A tyrosine on a helix of the Activator of Hsp90 ATPase homologue 1/2-like C-terminal domain-containing protein marks the site where a nanobody is modelled to sit. Two acidic residues lie further along that helix, and a hydrophobic pocket opens beside it.

Target sequence: MAKIIRHQFFYSHPQETVWEYLTKPELMEQWLMKNDFQPIIGQDFQFRTNPIPGLNFDGIFYCKVLEIVPFSRLSYSWKSGPGEGKITLDSIVIWELKPTDKGTEVFLEHSGFAKKENLDFYNGLYTGWLEKFDKIKNLLDAAEHGTINA

Starting nanobody: QVQLVESGGGLVQAGGSLRLSCAASGSTSSIKVTGWYRQAPGKQRELVAAINSSGATSYADSVKGRFTISRGNAKNTVYLQMNSLSVEDTAVYYCAAYPLNLGLLVGSGDKYGYWGQGTQVTVSS

Modelled complex:
Amino acid sequence: MAKIIRHQFFYSHPQETVWEYLTKPELMEQWLMKNDFQPIIGQDFQFRTNPIPGLNFDGIFYCKVLEIVPFSRLSYSWKSGPGEGKITLDSIVIWELKPTDKGTEVFLEHSGFAKKENLDFYNGLYTGWLEKFDKIKNLLDAAEHGTINA
Amino acid sequence: QVQLVESGGGLVQAGGSLRLSCAASGSTSSIKVTGWYRQAPGKQRELVAAINSSGATSYADSVKGRFTISRGNAKNTVYLQMNSLSVEDTAVYYCAAYPLNLGLLVGSGDKYGYWGQGTQVTVSS
Repeated sequence: MAKIIRHQFFYSHPQETVWEYLTKPELMEQWLMKNDFQPIIGQDFQFRTNPIPGLNFDGIFYCKVLEIVPFSRLSYSWKSGPGEGKITLDSIVIWELKPTDKGTEVFLEHSGFAKKENLDFYNGLYTGWLEKFDKIKNLLDAAEHGTINA
Repeated sequence: QVQLVESGGGLVQAGGSLRLSCAASGSTSSIKVTGWYRQAPGKQRELVAAINSSGATSYADSVKGRFTISRGNAKNTVYLQMNSLSVEDTAVYYCAAYPLNLGLLVGSGDKYGYWGQGTQVTVSS
């Protein structure tokens, strides 16, 4: 039985502003990971972080942009493994944004955890994505409230 | 160092409800995500629900609509309200708490988080 991560978040910020935090590499680095994302369908890109040998993880997520509907939908593949060309997780991340009267609803779906060896990644990414909601919120709130006051 | 103690488990009839508690003590300000996991006999441990520092929640598909995770007023206790229980919910339930320092893979593996001893939930037909 394949497991799917589904999270729903709300930000009291405009859809276009939230979208920037999902599609600009310099903003994504502040809450997620160092990356070379470009909003071009078919473009390969990577997220990079520290290796975790106990998870057979070399610290790199190998991604390809699958869909872009400006301000509303972004999806990309999400592959990882121990390195040397070996891939043990082959998954898909989908972001959807819907505007509301008071802000933006954000939906995250991360699927492809079909193998038993993927369960540690499923558990880690489940809680990890949930923690990143707070980081995005704090960055959005700080930018709006002018913590830089300039 | 964080210590977690679960309570509230027990025997309940199908269709009934239970409320589990996870009390945290120690360096609790370092906790960024708290989750409830369960392990049924012969099965792998599975995530049930999680809550982050700001109170955002998420649920496994198998319990969505029936279970509610929440945090108490003092913020050191996390609850799992379990409604409409069935025999399929019979398991040992564990709470776990995770600091931020594991990056996106928070909650991977037992050695990267703090775990309680577990509390048994048994649902009779």

Each effect below comes from a computed assessment of a predicted structure, with nothing measured. Numbering is sequential along each chain and follows no antibody scheme. Every variant is built on, and compared with, the best design so far, called the template.

What does G103N+G107L do? Both glycines are in the binder's CDR3, where Gly103 grazes target Lys132 and Gly107 skims target Asn123, Gly124 and Thr127.

Result: Predicted affinity is much lower, and the binder cannot be placed reliably. The loop may need glycine's flexibility or small size at one or both positions.

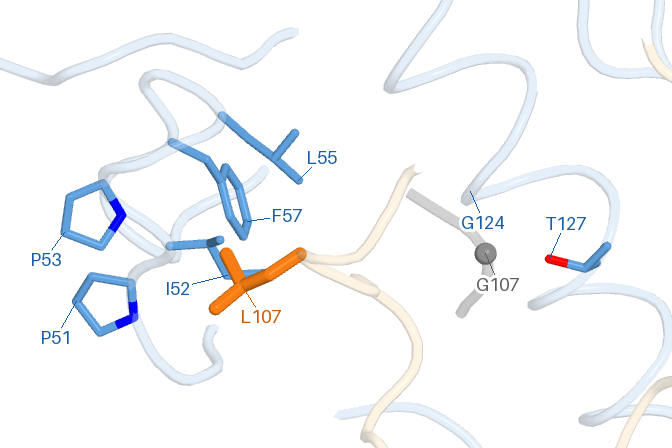
G107L laid onto the template's pose near target Ile52, Leu55, Gly124 and Thr127, with the old residue gray, the new one orange and the target blue. Only one of the repeated predictions is pictured each time, with dashes for its possible hydrogen bonds; a bond that most other predictions lack is treated as absent in the text.

How does G107M+G109Y fare? Gly107 again gains a side chain, as does its CDR3 neighbor Gly109, which brushes target Asp120.

Result: Computed binding goes down sharply, leaving no dependable pose. Both variants that enlarge position 107 suggest little room against the helix, although neither isolates it.

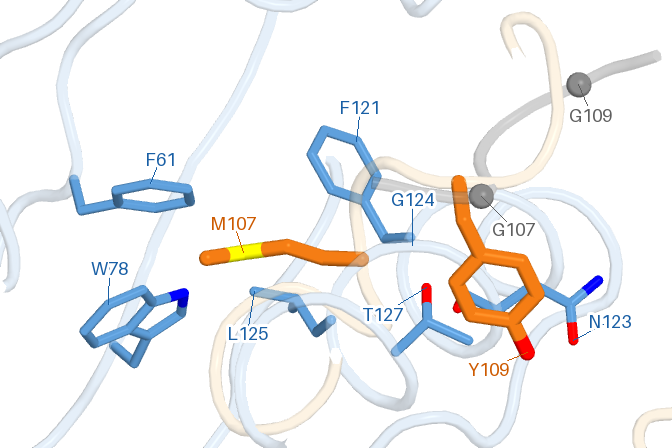
G107M+G109Y laid onto the template's pose near target Phe121, Asn123, Gly124 and Thr127.

What about two aromatic rings, N52F+L104Y? In CDR2, Asn52 hydrogen-bonds to target Asp134 and the Leu130 backbone. In CDR3, Leu104 occupies the target pocket of Leu32, Trp78, Leu125, Gly128, Trp129 and Lys132.

Result: The pair is expected to hurt badly, and no clear binding mode emerges. Phenylalanine cannot make asparagine's side-chain hydrogen bonds, and either ring may be too bulky.

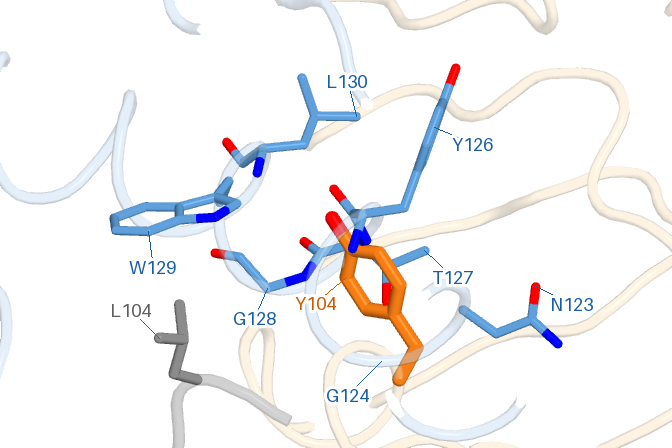
L104Y laid onto the template's pose near target Thr127, Gly128 and Trp129.

Does S54K help or hurt? Ser54 in CDR2 hydrogen-bonds to target Asp134 through both its backbone and its hydroxyl.

Result: The predicted effect is negative, and the pose is uncertain. Lysine offers a complementary charge, but a short hydroxyl probably meets this carboxylate with better geometry.

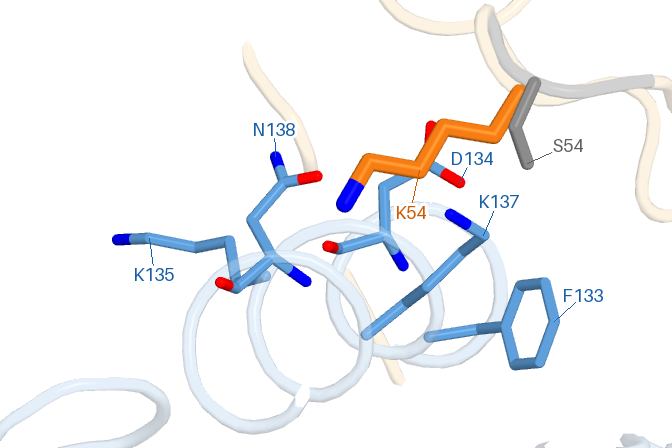
S54K laid onto the template's pose near target Asp134, Lys135 and Lys137.

What follows from L100K+L104G in CDR3? Leu100 has no consistent target contact, while Leu104 fills the hydrophobic pocket.

Result: Computed binding goes up, and this variant becomes the template. The pose shifts, with Lys100 grazing target Glu131 and the Gly104 backbone hydrogen-bonding to target Thr49. Binder Leu105 leaves target Ile52, Phe57 and Phe121 for Leu32, Trp78 and Gly128, so the pocket stays occupied. Glycine may let the loop settle more comfortably, though the two changes cannot be credited separately.

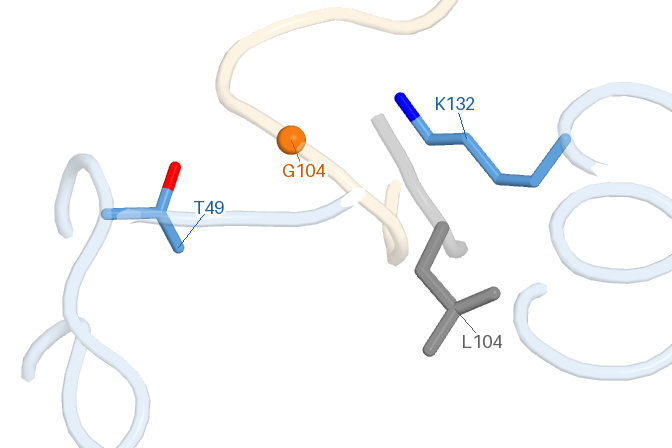
L104G near target Thr49 and Lys132, with the previous binder laid onto the new pose.

How does N52S+K100E compare? Binder Asn52 still bonds to target Leu130 and Asp134, and binder Lys100 only just reaches target Glu131.

Result: Predicted affinity is higher, and both changes are carried forward. Ser52 rests against target Leu130 and keeps a hydrogen bond to Asp134, while binder Gly107 gains a backbone-to-backbone bond with target Gly124. Glu100 lies near the like-charged target Glu131, which does not explain a gain. The smaller serine may fit better, but its share is unknown.

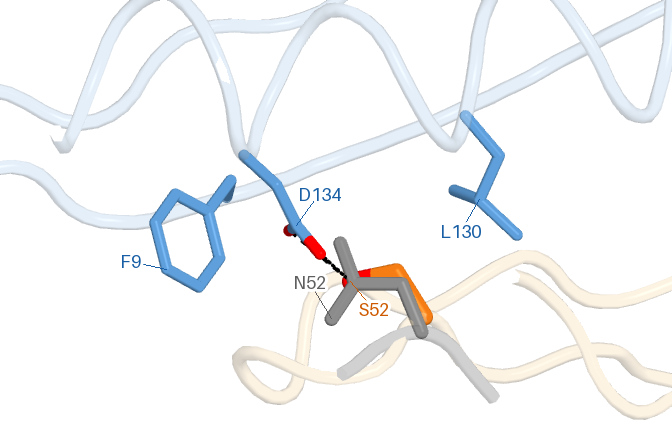
N52S beside target Phe9, Leu130 and Asp134.

What happens with V33D? Val33 in CDR1 lies against target Thr127, Leu130 and Glu131.

Result: The predicted effect is strongly negative, with no trustworthy pose. Aspartate would probably bury a charge beside target Glu131, where valine provides nonpolar packing.

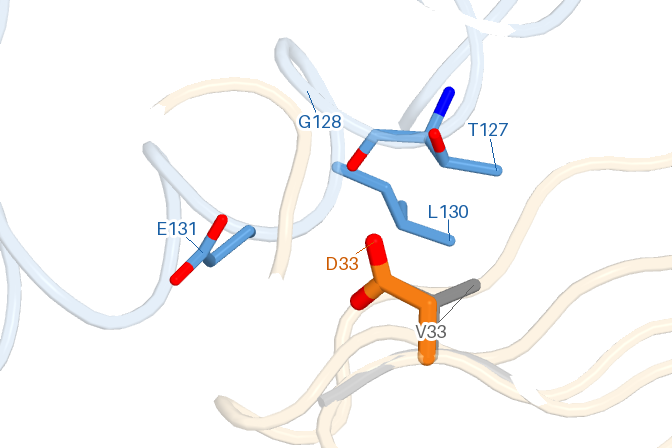
V33D laid onto the template's pose near target Thr127, Leu130 and Glu131.

What does a longer side chain do in A50M? Ala50 in CDR2 touches the helix tyrosine, target Tyr126.

Result: Computed binding is about the same, and the template stays. Met50 still meets the tyrosine, but binder Val33 loses contact with target Thr127, and binder Gly107 loses its bond to target Gly124. The extra length seems tolerated without finding a new partner.

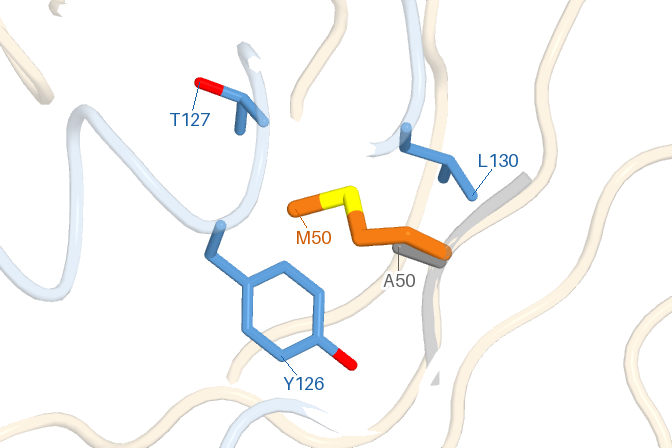
A50M beside target Tyr126, Thr127 and Leu130.

Where does K32Y+S54R lead? Lys32 in CDR1 leans on target Glu131, and binder Ser54 holds target Asp134 with two hydrogen bonds.

Result: Predicted affinity is far lower, and the binder finds no convincing placement. As with lysine, a long cation may be a poor substitute for Ser54, although the tyrosine could also contribute.

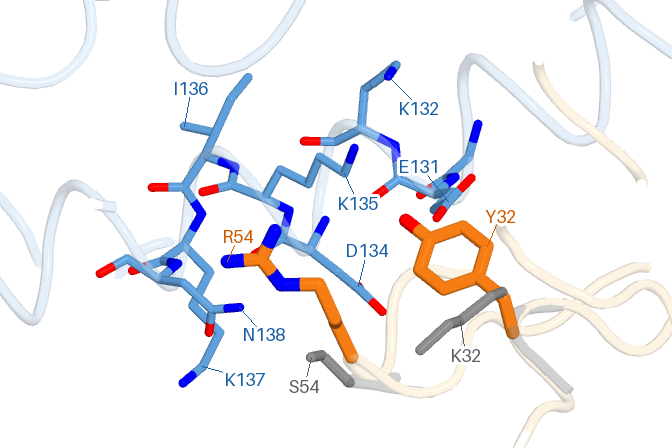
K32Y+S54R laid onto the template's pose near target Glu131, Asp134 and Lys135.

What is the effect of A50R+S58R in CDR2? Both old residues contact target Tyr126, and Ser58 hydrogen-bonds to it, to target His7 and to the target's Arg6 backbone.

Result: These changes are expected to hurt greatly, and the pose is unresolved. Two arginines probably crowd the tyrosine, disrupt the serine's bonds and bring positive charge near target Arg6.

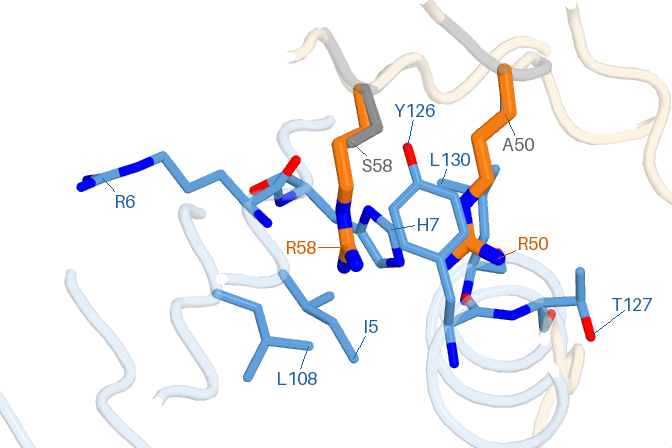
A50R+S58R laid onto the template's pose near target Arg6, His7 and Tyr126.

How does T57Q+V106Q turn out? Thr57 in CDR2 lightly touches target Gln8 and Leu130. Val106 in CDR3 nestles among target Ile52, Phe61, Phe121 and Leu125.

Result: The predicted effect is neutral, and neither change is kept. Gln57 grazes target Gln8, and Gln106 contacts target Ile52 and Phe57. Binder Ser108 picks up target Leu55, while binder Leu105 loses target Leu32, Met33 and Trp78. The gains and losses may roughly cancel.

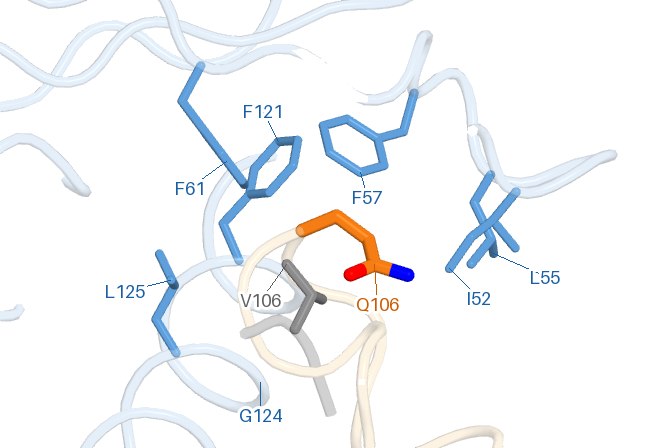
V106Q among target Ile52, Phe57, Phe61 and Phe121.

What comes of N101S? Asn101 in CDR3 makes a side-chain hydrogen bond to target Glu131.

Result: This change is expected to help, and it joins the template. Ser101 bonds to the same glutamate through its backbone. The shorter side chain plausibly lets the main chain approach, giving a less mobile link.

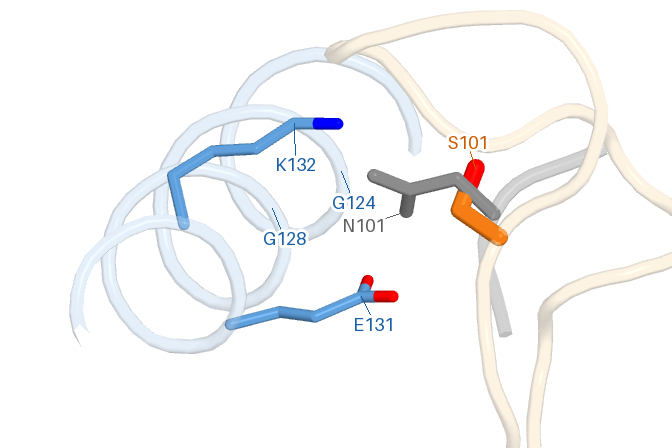
N101S near target Gly128, Glu131 and Lys132.

What if binder position 52 shrinks again, with S52G? Ser52 lies against target Leu130 and hydrogen-bonds to Asp134.

Result: Computed binding goes down. Gly52 makes only glancing contact with target Asp134, and a salt bridge that the template forms between binder Glu100 and target Lys135 disappears. The position seems to need a polar group as well as modest size.

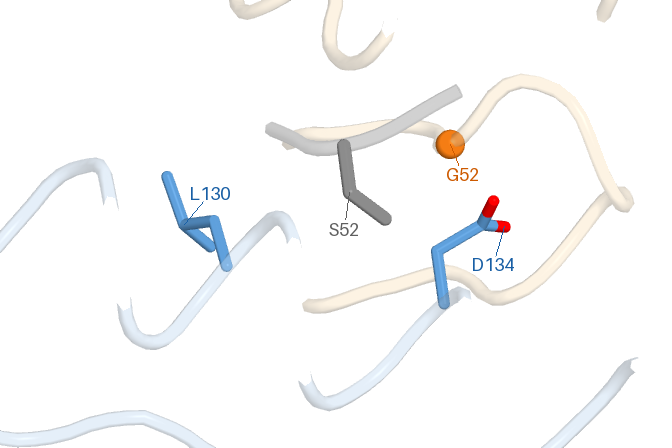
S52G beside target Leu130 and Asp134.

How does the pocket respond to L105V? Leu105 in CDR3 contacts target Leu32, Met33, Trp78, Leu125, Gly128, Trp129 and Lys132.

Result: Predicted affinity is essentially unchanged, so leucine stays. Val105 keeps most of those partners, giving up target Leu125 and Gly128 and adding Phe61. Either branched hydrophobic side chain appears to suit the pocket.

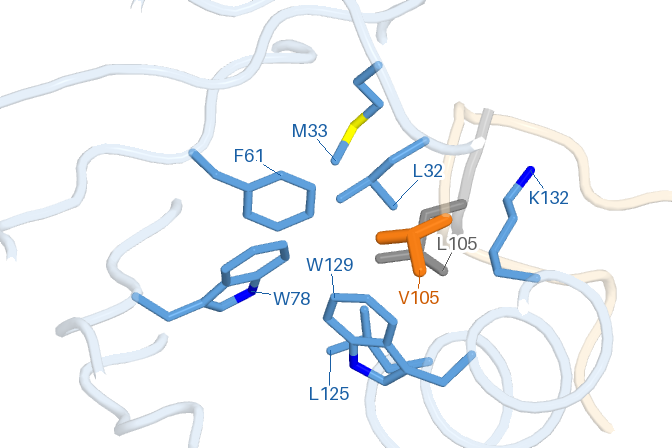
L105V among target Leu32, Met33, Phe61, Trp78 and Trp129.

What does K32Y+S101D bring? Both binder residues meet target Glu131, Lys32 by packing and Ser101 through a backbone hydrogen bond.

Result: Computed binding goes down steeply. Tyr32 maintains the packing, but Asp101 loses the bond and sets a negative charge beside the glutamate. Repulsion is a likely cause, yet K32Y appears in both heavily penalized variants at position 32 and may share the blame.

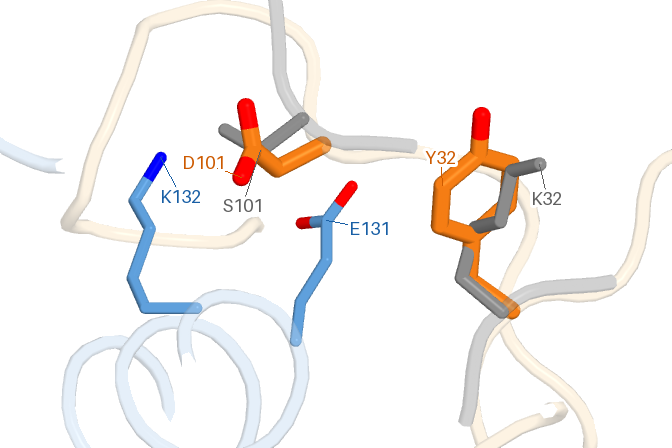
K32Y+S101D beside target Glu131 and Lys132.

The best design overall carries N52S+L100E+N101S+L104G relative to the start. Its predicted affinity is much higher than the starting nanobody's, and its interface is modelled with moderate confidence.

Final sequence: QVQLVESGGGLVQAGGSLRLSCAASGSTSSIKVTGWYRQAPGKQRELVAAISSSGATSYADSVKGRFTISRGNAKNTVYLQMNSLSVEDTAVYYCAAYPESLGGLVGSGDKYGYWGQGTQVTVSS

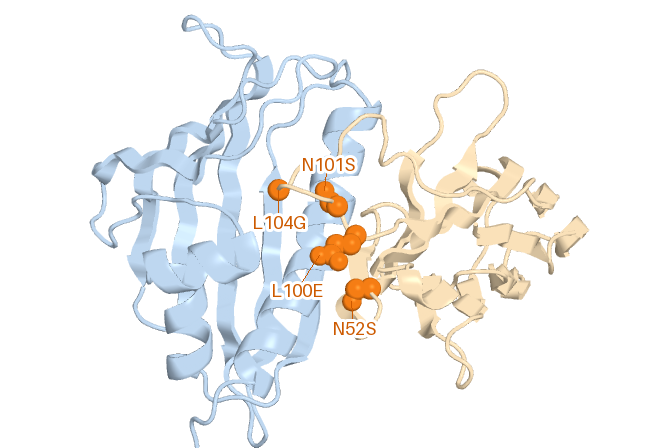
The whole final complex, with the target pale blue, the binder pale orange and the side chains that differ from the start as orange spheres.

Against this target, the predictions favor small polar residues in CDR2. Binder Ser52, Ser54 and the Ser53 backbone surround target Asp134, while binder Ser58 bonds to target Arg6, His7 and Tyr126. The framework adds Leu47 against target Tyr126 and Asp61 opposite target Arg6. Beside target Glu131, the preferred binder residues are a nonpolar Val33 and a small Ser101 that bonds through its backbone. Binder Glu100 is tolerated there, perhaps because it also reaches target Lys135. In CDR3, the favored arrangement has glycine at 104, leucine or valine at 105 in the pocket lined by target Trp78 and Trp129, and Val106 on the adjoining hydrophobic patch.

The predictions argue against aspartate at binder position 33, a long cation at 54 and loss of the side chain at 52. With less certainty, because the changes come in pairs, they also disfavor arginines at 50 and 58, aspartate at 101, aromatic rings at 32, 52 and 104, and larger residues in place of the glycines at 103, 107 and 109.